Scientist: The target is the MobC family plasmid mobilization relaxosome protein from Eubacteriales: MKKSTDFHVRISDDELELIDEKARQLRMTRSKYVIQSALHQKIITLDNTAIKQLTSELRKIGINVNQIAILCNMGKLQCVHIEDTKNEITKVWEELKKLRQEIKNLNEHS

The starting minibinder is: SIEAIEEFLRQAQERVGEMGDYVGAVLNADGKQQTLDYLDEAAEKSREALDYLELAKEELEAL

Computed backbone of the complex, before any changes:
Amino acid sequence: MKKSTDFHVRISDDELELIDEKARQLRMTRSKYVIQSALHQKIITLDNTAIKQLTSELRKIGINVNQIAILCNMGKLQCVHIEDTKNEITKVWEELKKLRQEIKNLNEHS
Amino acid sequence: SIEAIEEFLRQAQERVGEMGDYVGAVLNADGKQQTLDYLDEAAEKSREALDYLELAKEELEAL
């Protein structure tokens, strides 16, 4: 791995001992373990936000499905209600596909 | 694991697709009862997808 800069942090003796123990268990140098752990943690933060947004969107679609059932019981259901809801579902499907690809790309390069 | 997160998201995506199929089926439903049956199936698939998203989130937070 090509190195181009130095990176310095201050940590406690207990923190250093734990870091070295984990690196030793994985048969890594201290530097490699720290860099890989930090890079892995950054992707975890990004994925959590995306999952929360998808969850919110999907819950809103569930509410719309219930409203469609109500309209059906009232004899007021129209094709546009179904088509609009199908489009929202398709958007969530595509967003899930995009998120999966991002995770696969990072896993290949980790 | 990252592999587990991706698998949970794959299962969520599959359920969202099935939900979309059931919603779309309403356009060709024969009568009120079949319409409501399709919507019930769509709601069930939505709930299953939400469960898989929660599992993916929990797995991500455990890393």

Colleague: Every structure and outcome here is a prediction, with no affinity measurements behind it.

Scientist: The first variant is Q13Y. The binder's Gln13 lies against the target's Trp93, Leu96 and Lys97 and hydrogen-bonds to Arg100. How does tyrosine do?

Colleague: It comes out behind in the prediction, with no reliable binding pose. The rigid ring probably cannot reproduce glutamine's fit and hydrogen bond.

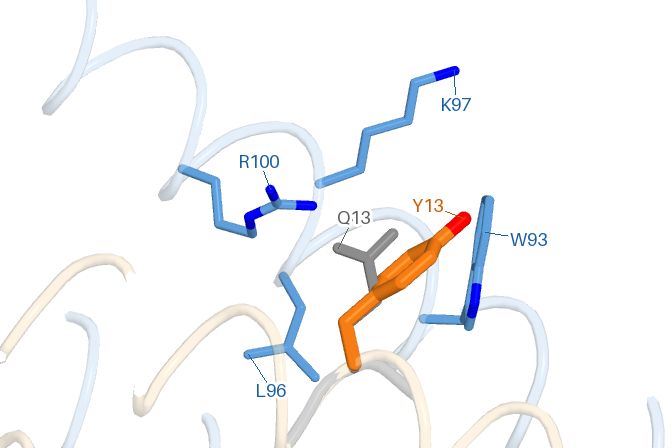
Q13Y overlaid on the earlier pose near Trp93, Leu96, Lys97 and Arg100, with the old side chain gray, the new one orange and target residues blue. The close-ups each come from a single predicted structure, whose polar contacts are dashed; only those that persist from model to model count as bonds in the text.

Scientist: What about M19F? Met19 meets the target's Leu58, Ile61 and Ile89.

Colleague: Predicted affinity is about the same. Phenylalanine keeps those partners and adds Val65, while the binder's Leu53 loses the target's Thr55. This hydrophobic patch seems to accept a ring without rewarding it. Methionine stays.

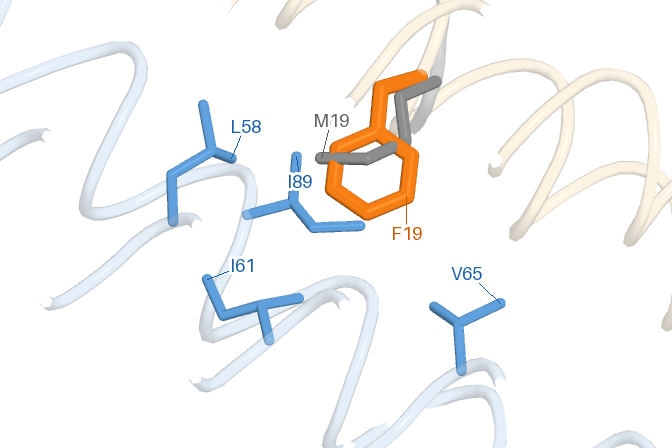
M19F with target Leu58, Ile61, Val65 and Ile89.

Scientist: Glu6 forms a salt bridge with the target's Arg100 and rests against Lys104. What does E6Q do?

Colleague: Predicted affinity falls, and the binder's placement becomes uncertain. Glutamine has nearly the same shape, so the negative charge is likely what suits these basic neighbors.

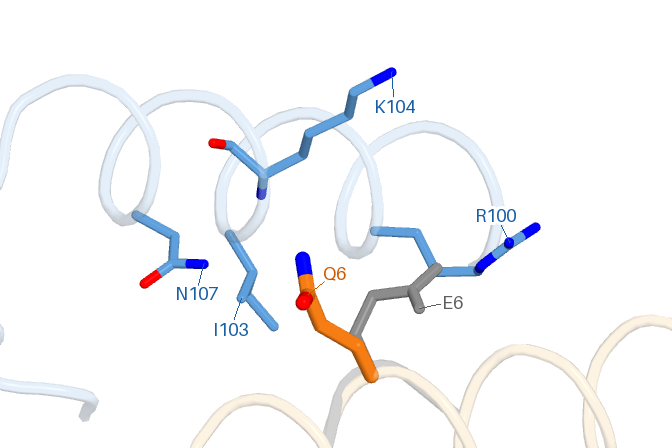
E6Q with target Arg100, Ile103, Lys104 and Asn107.

Scientist: And R10K/Q13L? Arg10 leans on the target's Arg100, which is also Gln13's hydrogen-bond partner.

Colleague: That variant is inferior by the score and has no dependable pose. Leucine cannot make the hydrogen bond, which would fit the tyrosine result, but lysine may share the blame.

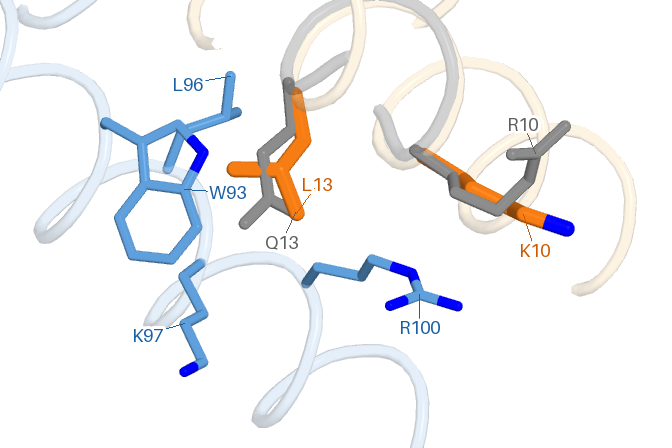
R10K/Q13L with target Trp93, Leu96, Lys97 and Arg100.

Scientist: Next is A12R/V16A. Ala12 only grazes the target's Leu96, while Val16 nestles among Leu58, Val92, Trp93 and Leu96.

Colleague: Predicted affinity is lower, and no clear pose emerges. Alanine could leave a hydrophobic cavity, or arginine could crowd the interface; the pair doesn't tell us which.

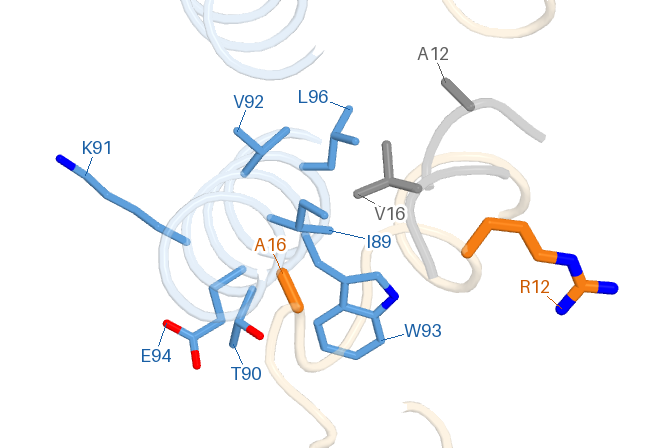
A12R/V16A overlaid on the earlier pose near target Ile89, Val92, Trp93 and Leu96.

Scientist: On the binder's second helix, Lys32 touches the target's Cys72 and Asn73, hydrogen-bonding to the latter. How does K32L fare?

Colleague: It comes out behind in the prediction, without a settled pose. Leucine offers carbon for packing but no hydrogen-bond donor in its side chain, so it probably loses a polar anchor.

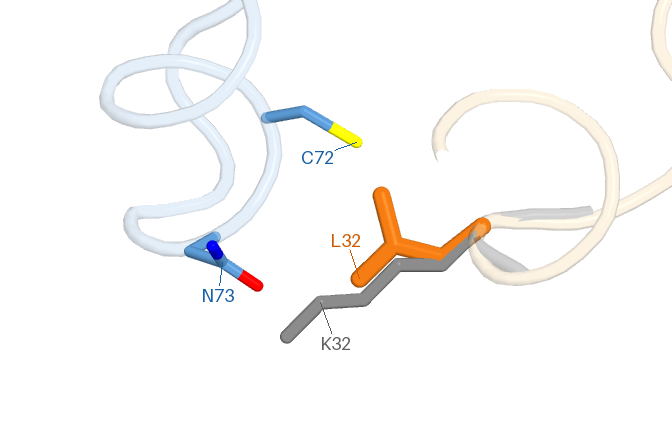
K32L overlaid on the earlier pose near target Cys72 and Asn73.

Scientist: What of R10M, changing only the arginine that rests on the target's Arg100?

Colleague: The prediction is essentially level. Methionine lies against Arg100 too, suggesting that the positive charge is dispensable here. We keep the starting design.

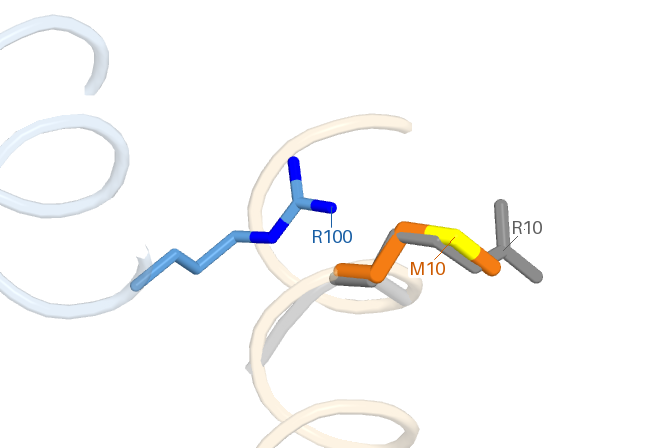
R10M with target Arg100.

Scientist: Leu53 contacts the target's Leu54 and Thr55. What happens with L53Q?

Colleague: Predicted affinity falls, and the pose is no longer trustworthy. An amide is plausibly costly to bury where leucine supplied a nonpolar surface.

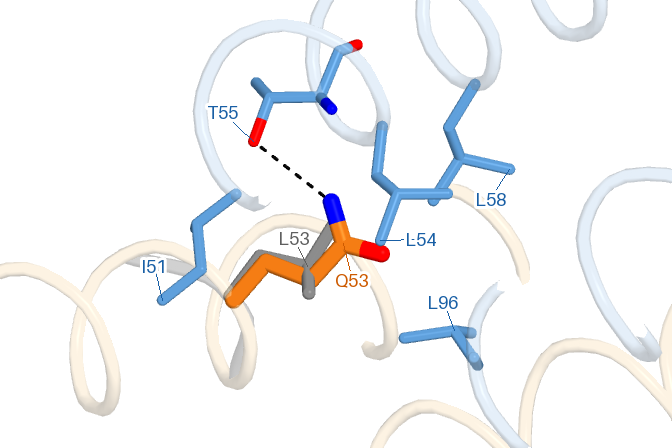
L53Q with target Ile51, Leu54, Thr55 and Leu58.

Scientist: Consider M19I/V23I. Met19 covers the target's Leu58, Ile61 and Ile89, and Val23 meets Thr85 and Ile89.

Colleague: By the score it is inferior, with no convincing pose. Both swaps remain hydrophobic, so shape may be the issue. Isoleucine branches near the backbone and may lack methionine's reach at 19, though neither swap is isolated.

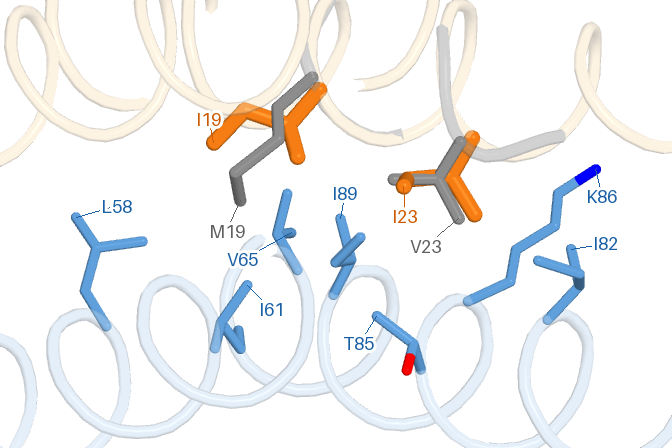
M19I/V23I with target Leu58, Ile61, Thr85 and Ile89.

Scientist: How about A12G, where alanine just brushes the target's Leu96?

Colleague: Predicted affinity rises, making this the incumbent. Glycine has the same marginal contact, so the contacts don't explain the gain. Glycine usually destabilizes helices, but losing the methyl might let this one settle more comfortably.

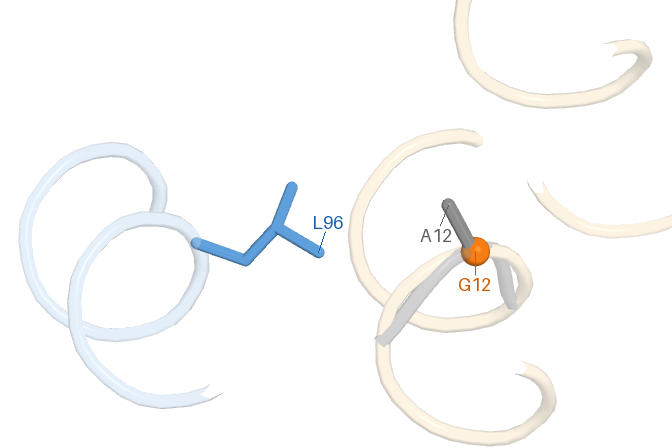
A12G with target Leu96.

Scientist: On that background comes V23L/L39F. Val23 touches the target's Thr85 and Ile89; Leu39 touches Val65, Ile68 and Ala69.

Colleague: Predicted affinity is far lower, and the binder finds no reliable position. Enlarging both side chains may overfill the space between the helices, though either could be responsible.

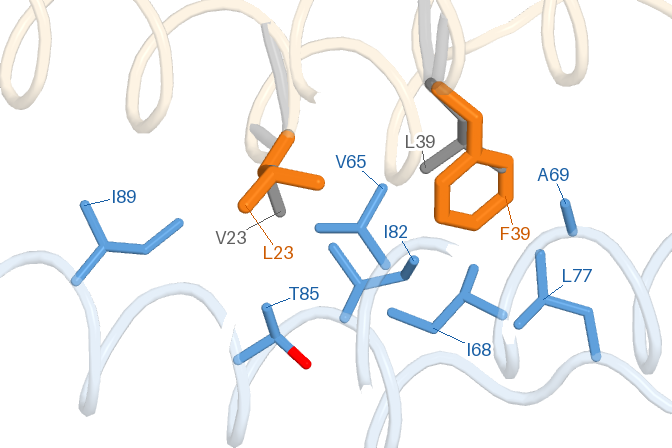
V23L/L39F overlaid on the earlier pose near target Val65, Ile68, Ala69, Thr85 and Ile89.

Scientist: Then A42Q/A43V? Ala42 has no consistent target partner, and Ala43 hardly reaches the target's Val65.

Colleague: It comes out far behind in the prediction, its pose unresolved. The old contacts explain little. Small residues here may allow close helix packing, and valine also favors helices less than alanine does.

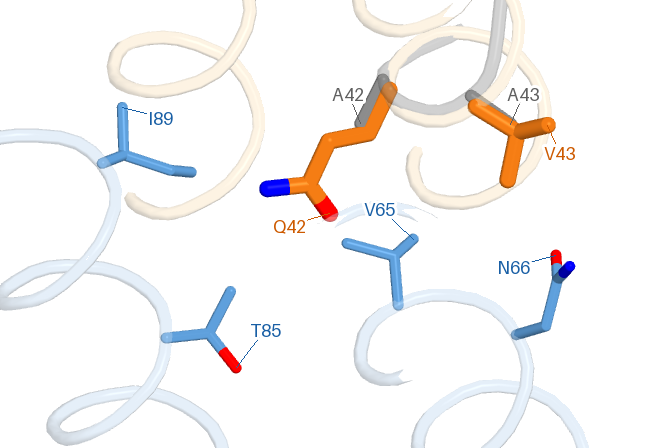
A42Q/A43V with target Val65, Asn66, Thr85 and Ile89.

Scientist: Now V23I/S46E. Val23 sits on the target's Thr85 and Ile89, and Ser46 skims Leu58 and Gly62.

Colleague: This variant is superior by the score and becomes the incumbent. Ile23 adds Val65 and Lys86 to valine's partners, and Glu46 rests properly against Leu58 and Gly62. Elsewhere, the binder's Lys57 gains the target's Lys52, while Met19 loses Leu58 and Ile61. Both longer side chains plausibly fill spare room, but their shares are unknown.

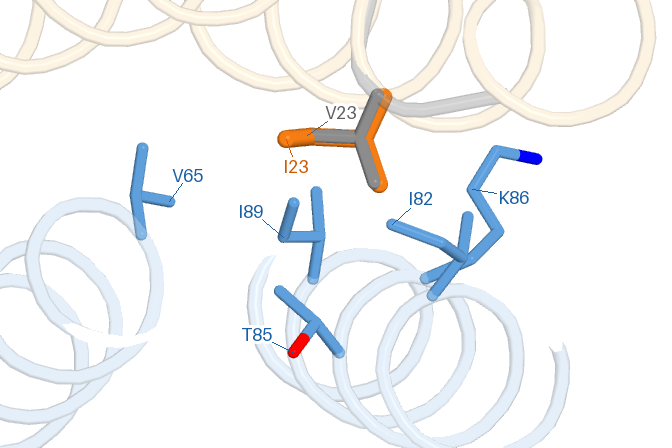
V23I with target Val65, Thr85, Lys86 and Ile89.

Scientist: What does G12A/I23V do? Gly12 is at the fringe of the target's Leu96, and Ile23 spans Val65, Thr85, Lys86 and Ile89.

Colleague: Predicted affinity falls sharply. Ala12 still only grazes Leu96, Val23 gives up Val65 and Lys86, and the binder's Glu46 loses Gly62. Glu46 apparently cannot sustain the gains alone, although the reversals aren't separated. Gly12 and Ile23 stay.

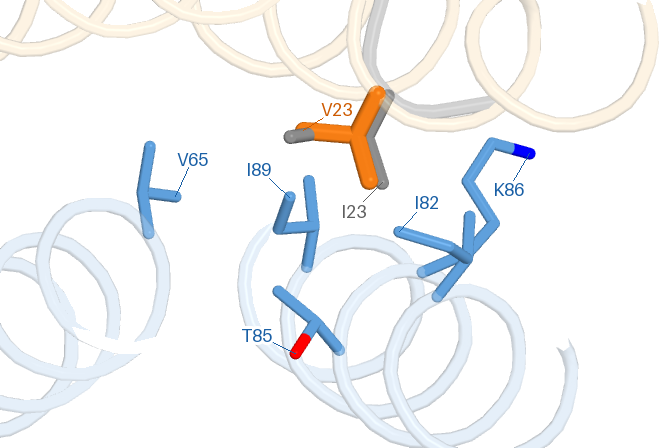
G12A/I23V, showing position 23 with target Val65, Thr85, Lys86 and Ile89.

Scientist: Take K57R/L60I. In the incumbent, Lys57 meets the target's Asn48 and Lys52, and Leu60 meets its Leu46, Asp47 and Asn48.

Colleague: Predicted affinity is higher, so both swaps carry forward. Arg57 touches just Asn48, while Ile60 keeps leucine's partners and adds Ile51. The binder's Leu9 also reaches Ile51, and Glu46 loses Gly62. Better hydrophobic cover of Ile51 may help, but neither swap earns sole credit.

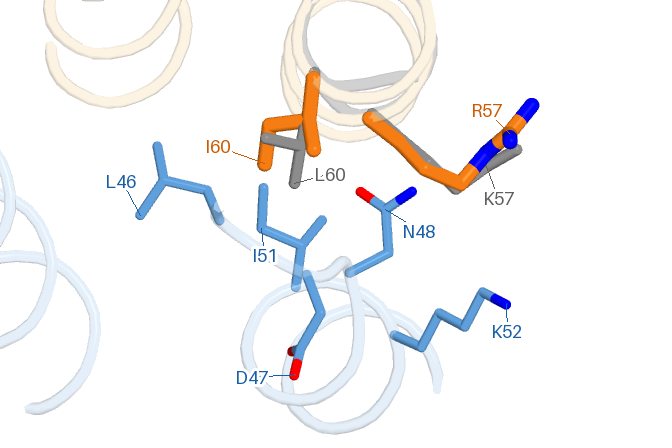
K57R/L60I with target Leu46, Asp47, Asn48, Ile51 and Lys52.

Scientist: And D40R? The binder's Asp40 makes no lasting contact with the target.

Colleague: It comes out far ahead in the prediction and is the new incumbent. Arg40 has no steady target partner either, so contacts offer no explanation. It might stabilize the binder's own helix, since arginine favors helices more than aspartate and could pair with Asp37 or Glu44.

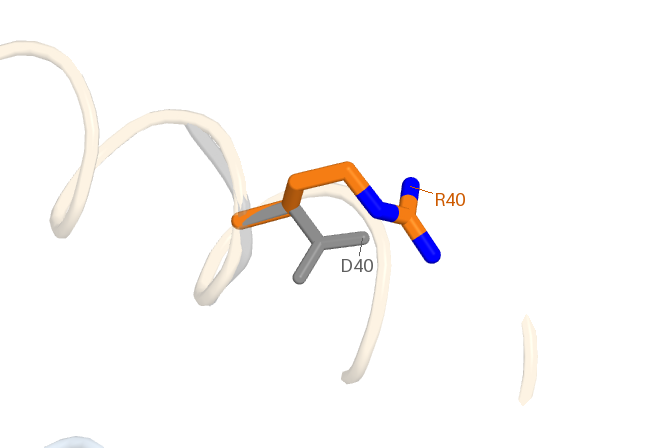
D40R, with no target residue near enough to draw.

Scientist: What about T35F, where threonine touches the target's Cys72?

Colleague: Predicted affinity is lower. Phenylalanine keeps Cys72 and reaches Ile68 and Cys79, but the binder's Leu27 loses Cys79. The ring may displace a useful neighbor, so wider contact need not mean a better fit. Thr35 stays.

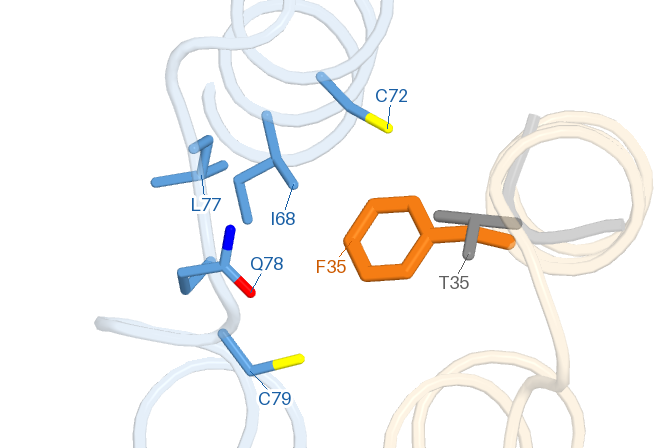
T35F with target Ile68, Cys72, Leu77 and Cys79.

Scientist: Which design is best overall?

Colleague: The one carrying A12G/V23I/D40R/S46E/K57R/L60I, whose predicted affinity is far higher than the start's and whose interface is confidently modelled. Its sequence is: SIEAIEEFLRQGQERVGEMGDYIGAVLNADGKQQTLDYLREAAEKEREALDYLELAREEIEAL

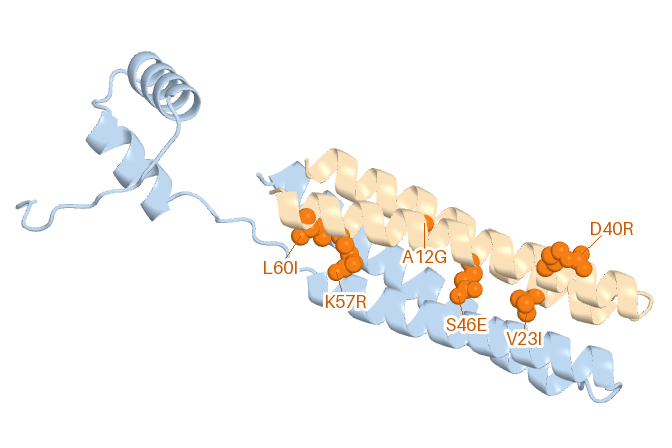
The final complex, with the target pale blue, the binder pale orange and the changed side chains as orange spheres.

Scientist: So what does this target want from a binder?

Colleague: The predictions favor two helices laying well-fitted hydrophobic side chains along its helical face. Binder Leu9, Val16, Met19, Ile23, Leu39 and Leu53 form much of that surface, with Ile60 by the target's Asp47 and Asn48.

They also favor specific polar anchors: an acid at 6 for the target's Arg100 and Lys104, glutamine at 13 for Trp93 and Arg100, and lysine at 32 for Asn73. In the final model, Glu46 also hydrogen-bonds to the backbone of the target's Gly62. Glycine at 12 and arginine at 40 are preferred despite little or no contact, while 10 tolerates methionine and 19 phenylalanine.

They disfavor removing the charge or hydrogen bonds of those first anchors, an amide at 53 and a ring at 35. On the evidence of paired swaps only, they also argue against enlarging 42 and 43, or combining leucine at 23 with phenylalanine at 39.